# Shaping a nanobody against a DUF695 protein

The target is a DUF695 domain-containing protein from Bacteroidota.

Target sequence: MNSEALNFINTDILNEKDKVIISFNRFSGIDEIHELDMKLYENIPKVIGRYDGHEIAMDDSHGTLFAYGNNAEKLFKAMQPILNEFDFLNEASVYLYFNKEDETFSELEFIMNK

Starting nanobody, numbered sequentially along the chain: EVQLVESGGGLVQPGGSLRLSCAASGFGGIYGSMSWVRQAPGKGLEWVATISGFEGKTDYVDSVKGRFTISRDNAKKSLYLQMNSLRAEDTAVYYCAKQNTDNPGSDYRGQGTLVTVSS

Folding the sequences together gives this model.
Amino acid sequence: MNSEALNFINTDILNEKDKVIISFNRFSGIDEIHELDMKLYENIPKVIGRYDGHEIAMDDSHGTLFAYGNNAEKLFKAMQPILNEFDFLNEASVYLYFNKEDETFSELEFIMNK
Amino acid sequence: EVQLVESGGGLVQPGGSLRLSCAASGFGGIYGSMSWVRQAPGKGLEWVATISGFEGKTDYVDSVKGRFTISRDNAKKSLYLQMNSLRAEDTAVYYCAKQNTDNPGSDYRGQGTLVTVSS
């Protein structure tokens, strides 16, 4: 009873059908994550998408950034200059999710700064 | 492990109100979007409302606009649905849903809470 009912939640109900997920496994403290939060929030053009914050695993072993937009590639490109200001995001995993009209999706996964 | 537990359902007369709660656990921070979805007897899942994690931006299916209010309390890791002016067609099992960060192509959801609107 976990992940298999995905598409009804991932449909862009706020006109944001695509998502960018950034997964990282190191950070030196919550303050630098909060700085990143504010920079992403303030600097992604609203016509492209929005930053929706972060989540940290209970054991502090990894974290995740969430962003949603109309085109995952354009959204990541808008985020990338900001992400590159933060060393802890080197080698982070990037997931681009493109929601299709038939309620399926495609995905692209790669490592930041590979 | 992420867990979502819905509560607050019950039997209510048309025109009445209920407040649903969803308690989330198994992660730090609540910055991702969360949603309420429902399933009426014999029907498929229907999206009801979404609230964003960072800005608190909300949207609703047209049939509940003006009657339902989604909200969240990040400190309590809780999601809420205030349902007013309930109608028979609102009868359903209500589920909360959250982005699955271990498998980003999927969502977590709970077991649901039953709302019955009937005389």

All structures and binding effects here come from computation, not measurement.

## Around the target's N-terminal loop

What does Asp107→Glu do in the binder's CDR3? It is predicted to stabilize the complex, and the variant becomes the incumbent, the best design so far. Asp rests against target Ile9, while Glu also reaches Leu6 and Phe8 and hydrogen-bonds to the backbone of Phe8 and Ile9. The extra length may help its carboxylate reach this loop.

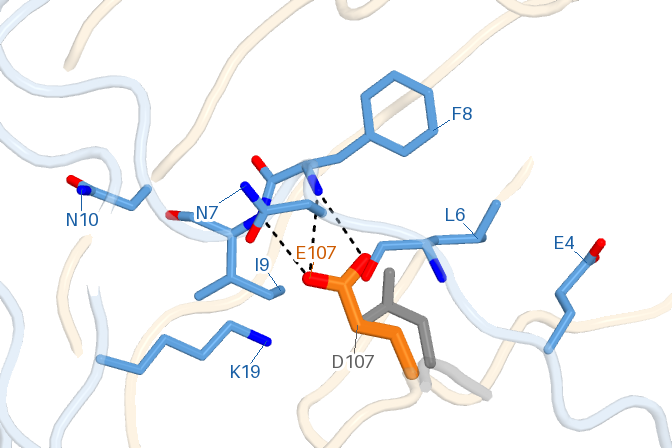
Asp107→Glu beside target Leu6, Phe8 and Ile9, with the old side chain gray, the new one orange and target residues blue. Dashes in these pictures mark polar contacts in a single prediction; the discussion ignores those that don't recur across predictions.

How does Ser33→Leu fare in CDR1? Predicted affinity falls. Ser hydrogen-bonds to target Arg50 and Asp52, whereas the Leu variant cannot be placed reliably. A small hydroxyl probably suits these charged neighbors better than a bulky hydrocarbon.

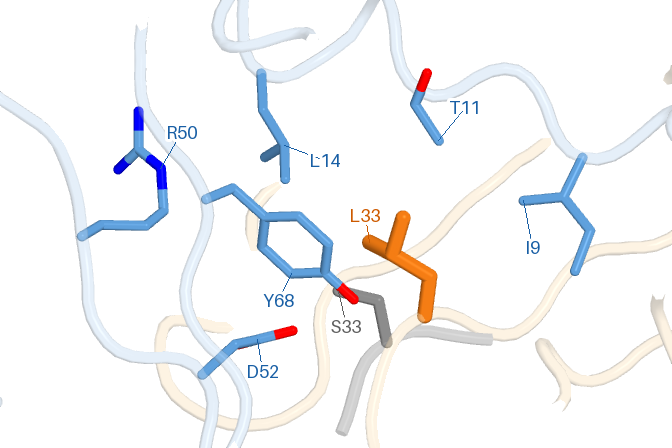
Ser33→Leu near target Ile9, Arg50 and Asp52.

What if Glu107→Gln removes a charge from the binder? The modelled interaction gets weaker. Glu bonds to the target's loop backbone, and the Gln variant has no dependable pose. A carboxylate may be the better partner for backbone NH groups.

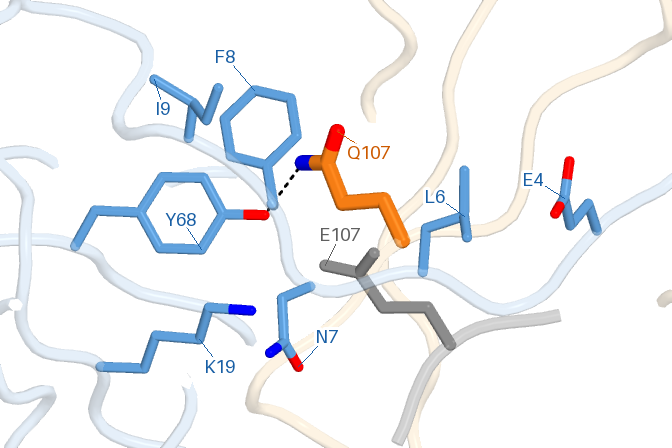
Glu107→Gln beside target Leu6, Phe8 and Ile9.

Next door in CDR3, what comes of Tyr108→Leu? It outperforms the incumbent in silico and is carried forward. Neither residue makes lasting contact with the target, so the contacts do not explain the gain.

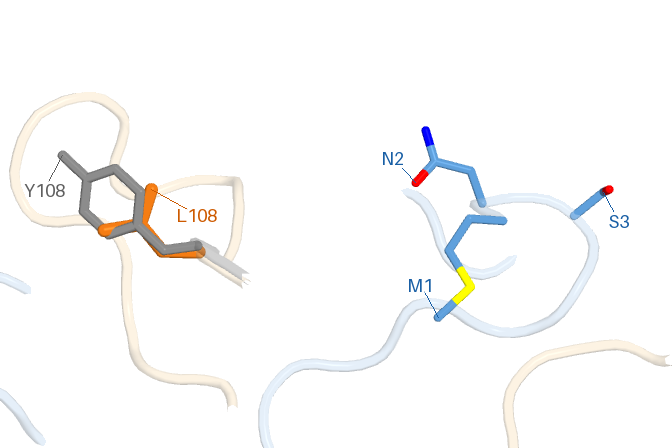
Tyr108→Leu with target Met1, Asn2 and Ser3.

## CDR2 and CDR3 across the target's loops and strands

How does the binder take Asp59→Met in CDR2? Predicted affinity falls sharply. Asp lies against target Asp12, so removing a like charge might seem helpful, yet the Met variant finds no reliable pose. The contacts leave this loss unexplained.

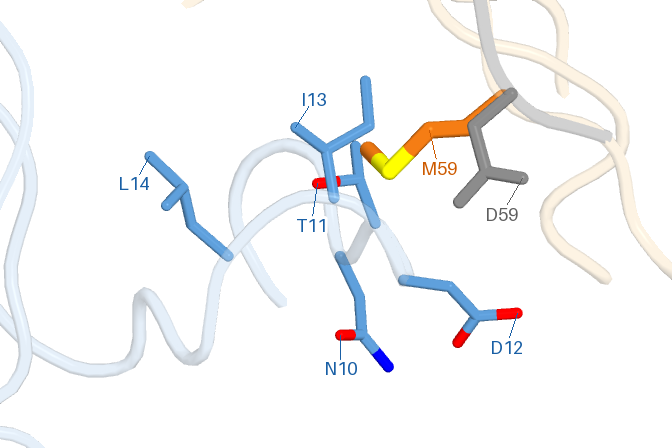
Asp59→Met, overlaid on the earlier design's pose, near target Thr11, Asp12 and Ile13.

What happens with Gln99→Arg in CDR3? This mutation is predicted to destabilize the complex greatly. Gln hydrogen-bonds to target Lys19 and sits against Ile21 and Phe66; Arg trades these for packing and a hydrogen bond with Tyr68. Its length and positive charge may fit poorly beside the lysine.

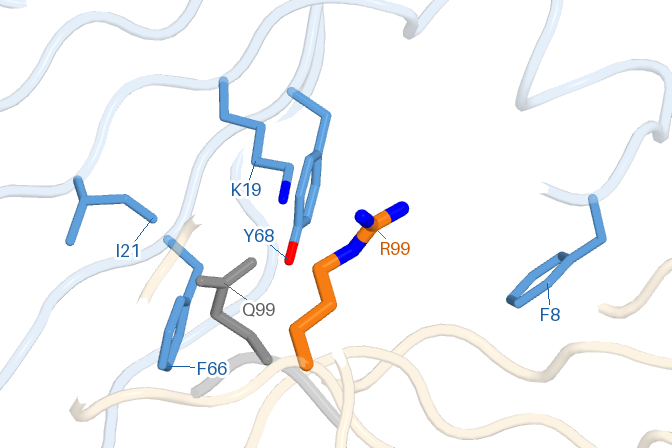
Gln99→Arg among target Lys19, Ile21, Phe66 and Tyr68.

And Gly53→Glu in the binder's CDR2? The modelled interaction gets much weaker. Gly only grazes target Asp52, and the variant's placement is uncertain. Crowding is a plausible cause, perhaps compounded by repulsion between the acids.

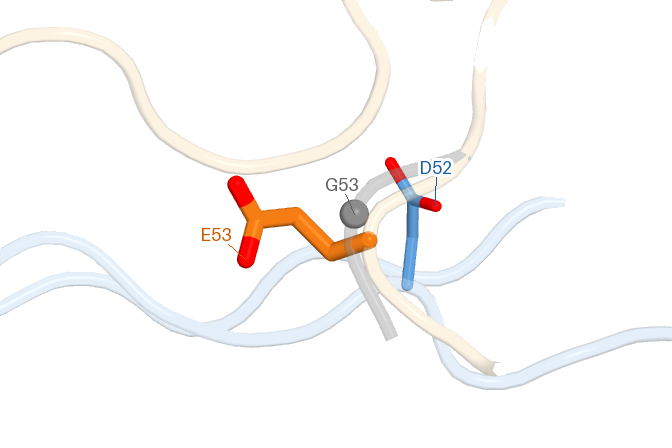
Gly53→Glu, overlaid on the earlier design's pose, beside target Asp52.

What does Gly105→Ala bring to CDR3? Predicted affinity is about unchanged, and the incumbent keeps Gly. A backbone hydrogen bond to target Tyr97 gives way to packing against the same residue, possibly an even trade.

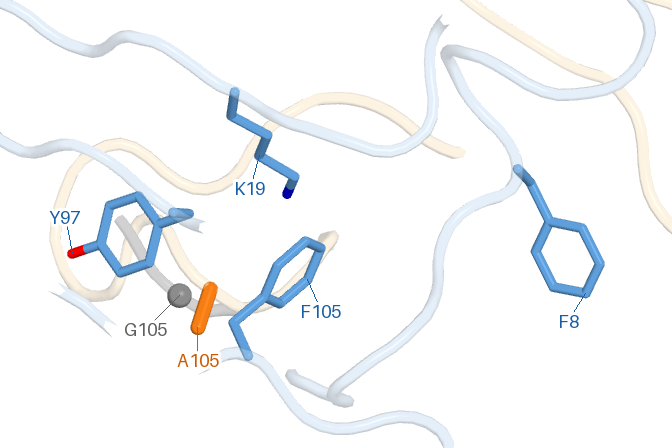
Gly105→Ala near target Lys19 and Tyr97.

With Leu108 now in the binder, what is the effect of Glu107→Asp? The variant roughly ties the incumbent in silico, so Glu stays. In this comparison Glu leans on target Leu6 and Phe8 without the earlier hydrogen bonds, and Asp only brushes the loop. The first trial's advantage for Glu may therefore be modest or depend on context.

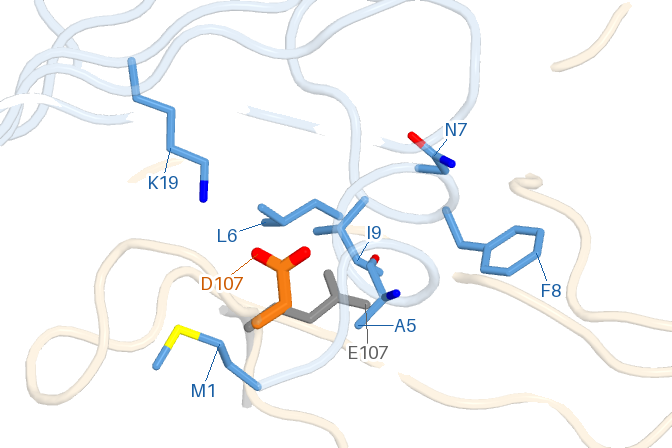
Glu107→Asp beside target Leu6, Phe8 and Ile9.

## The strands bearing target Glu55 and Phe66

How does CDR1 respond to Phe27→Trp? Predicted affinity falls. Both rings lie against target Glu55, and Trp adds a hydrogen bond to it, but binder Ser33 loses its bond to target Arg50. The larger ring may shift how the loop sits.

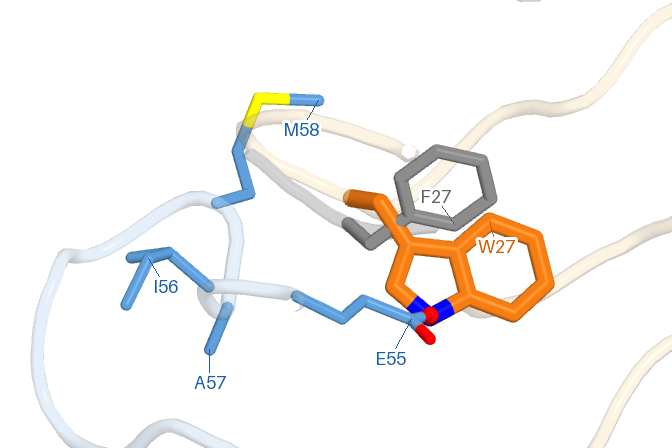
Phe27→Trp near target Glu55, Ile56 and Ala57.

What about Thr101→Gln in CDR3? It underperforms in silico. Thr nestles against target Thr64 and Phe66, while Gln hydrogen-bonds to Thr64 and the Glu55 backbone but leaves Phe66. Compact packing on that ring seems worth more than the added polar contacts.

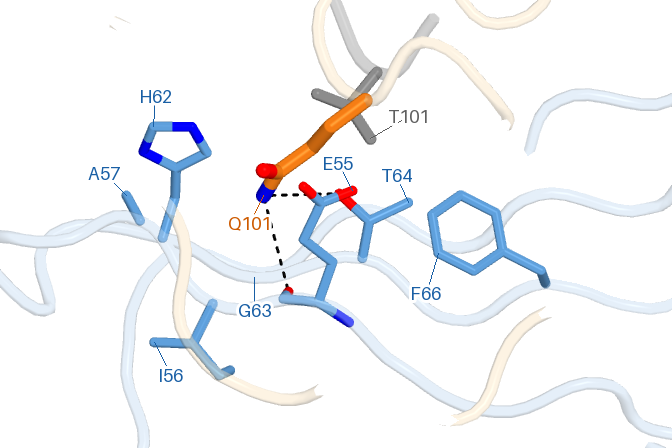
Thr101→Gln among target Glu55, Thr64 and Phe66.

What follows when Gln99→Gly removes a binder side chain? Predicted affinity falls steeply. The hydrogen bond to target Lys19 and the packing against Ile21 and Phe66 vanish, leaving a faint touch on Ile9. Gly probably leaves a gap over these strands.

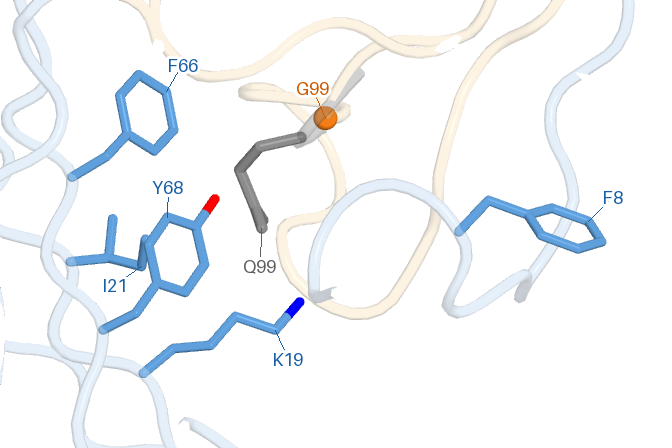
Gln99→Gly near target Lys19, Ile21 and Phe66.

## CDR2 beside the target's helix and Asp52

How does Phe54→Asn play out in the binder? The modelled interaction gets weaker. Phe covers target Asp37, Met38 and Tyr41, whereas Asn reaches only Tyr41, albeit with a hydrogen bond. This helix appears to favor a broad nonpolar surface.

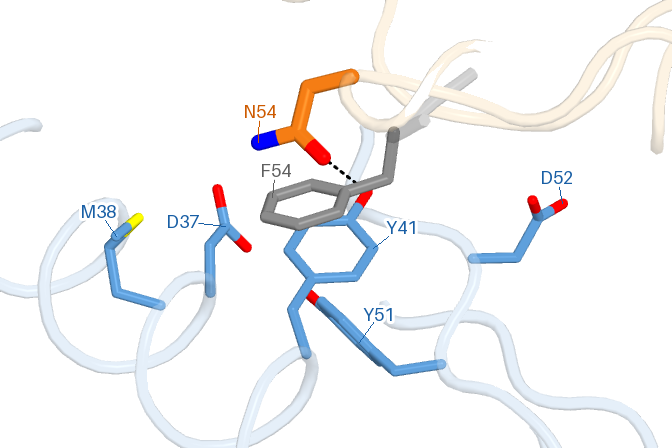
Phe54→Asn beside target Asp37, Met38 and Tyr41.

What does the methyl group of Gly53→Ala do for the binder? It is predicted to destabilize the complex. Ala turns a glancing contact with target Asp52 into packing and a backbone hydrogen bond, so the contacts do not account for the loss. The loop may need a backbone shape that glycine adopts most easily.

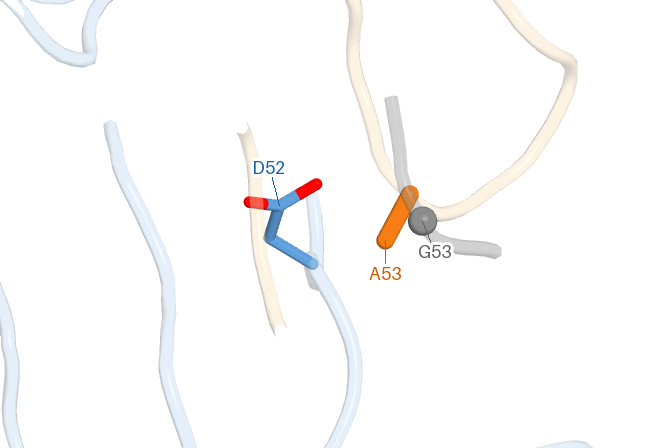
Gly53→Ala next to target Asp52.

And a ring at the same binder position, Gly53→Tyr? Predicted affinity falls. Tyr, like Gly, hardly meets target Asp52, so its bulk adds no grip. Since Glu, Ala and Tyr all lose, a preference for glycine's backbone freedom is a reasonable inference.

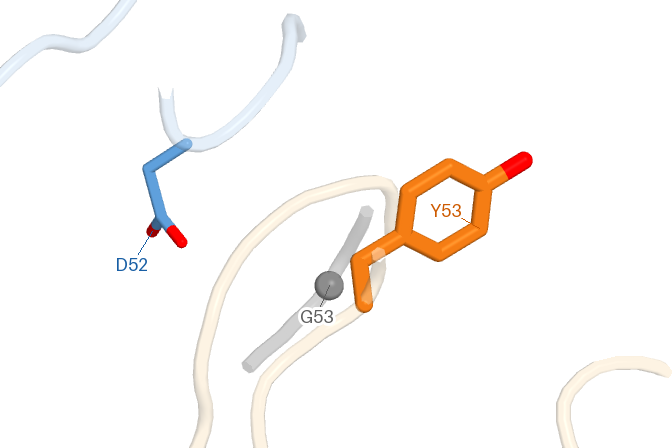
Gly53→Tyr next to target Asp52.

## Around target Phe66

Where does Gln99→Met leave the binder? It underperforms the incumbent in silico. Met keeps the packing against target Ile21 and Phe66 and touches Lys19, but without Gln's hydrogen bond. Similar size apparently does only part of the job.

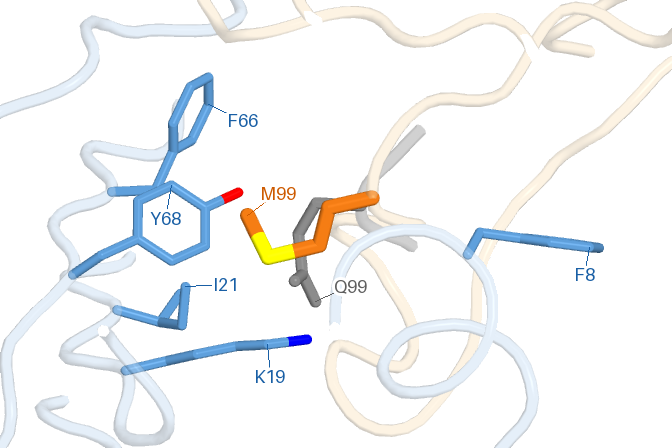
Gln99→Met among target Lys19, Ile21 and Phe66.

What does Gly32→Val do in CDR1? Predicted affinity rises sharply, making this variant the incumbent. Gly only skims target Asp52 and Phe66, while Val presses against target Gly53, His54, Glu55 and Phe66, probably filling an empty space. Binder Gly28 also gains a backbone hydrogen bond with target Ala57, although binder Ser33 loses its bond to target Arg50.

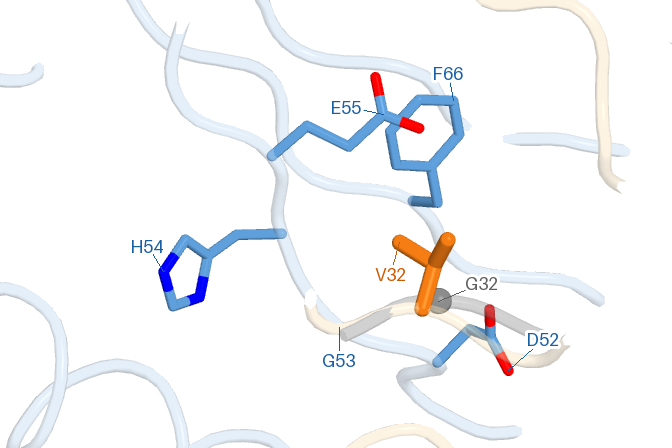
Gly32→Val beside target Gly53, His54, Glu55 and Phe66.

How does Gln99→Trp fare in CDR3? The modelled interaction gets far weaker. In the incumbent, Gln bonds to target Lys19 and lies against Phe66 and Tyr68; Trp contacts Leu6 and Ile9 instead. Binder Thr101 and Pro104 also lose packing on target Thr64 and Tyr95, respectively, suggesting that the large ring disturbs the loop.

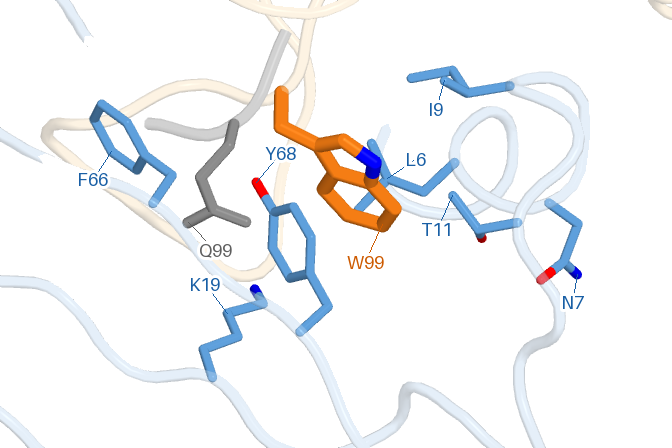
Gln99→Trp among target Leu6, Ile9, Lys19, Phe66 and Tyr68.

## What this target wants from a binder

The best design of the series carries Gly32→Val + Asp107→Glu + Tyr108→Leu. It far outperforms the start in silico, and its interface is predicted with confidence.

Final sequence: EVQLVESGGGLVQPGGSLRLSCAASGFGGIYVSMSWVRQAPGKGLEWVATISGFEGKTDYVDSVKGRFTISRDNAKKSLYLQMNSLRAEDTAVYYCAKQNTDNPGSELRGQGTLVTVSS

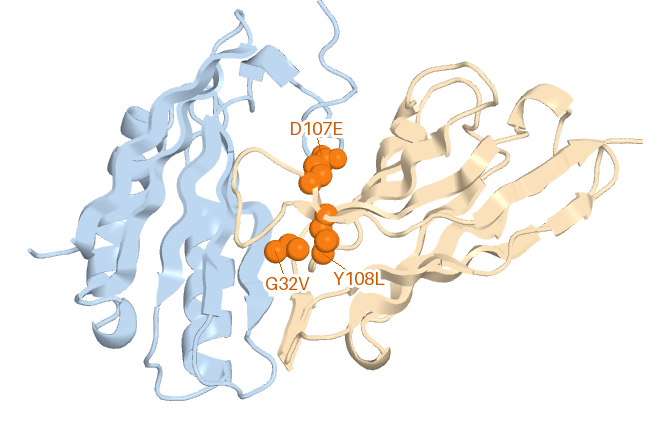
The whole final complex, with the target pale blue, the binder pale orange and the side chains of Gly32→Val + Asp107→Glu + Tyr108→Leu as orange spheres.

The predictions favor a close fit over the target's strands. In CDR1, that means a compact hydrophobic Val32, a small polar Ser33 at target Asp52, and Phe rather than Trp at 27, while the loop's backbone pairs with target His54, Ile56 and Ala57. In CDR3, they favor Thr101 against target Phe66 and especially Gln99, which combines packing with a hydrogen bond to target Lys19.

At the target's N-terminal loop, an acid is preferred at binder position 107, with an uncertain edge for Glu over Asp. Binder Leu108 is favored for reasons the contacts do not reveal. In CDR2, the models prefer aromatic Phe54 on the target's helix, with Gly53 and Asp59 retained.

Other contacts go untested by mutation: binder Lys98 forms a salt bridge with target Glu55, binder Pro104 rests on target Ile21, Tyr95 and Tyr97, and framework Val37, Leu45 and Trp47 cradle target Phe8.

The predictions argue against adding a side chain at binder position 53, replacing Gln99 with something bulkier, smaller or nonpolar, and giving up packing at 54 or 101 for extra hydrogen bonds.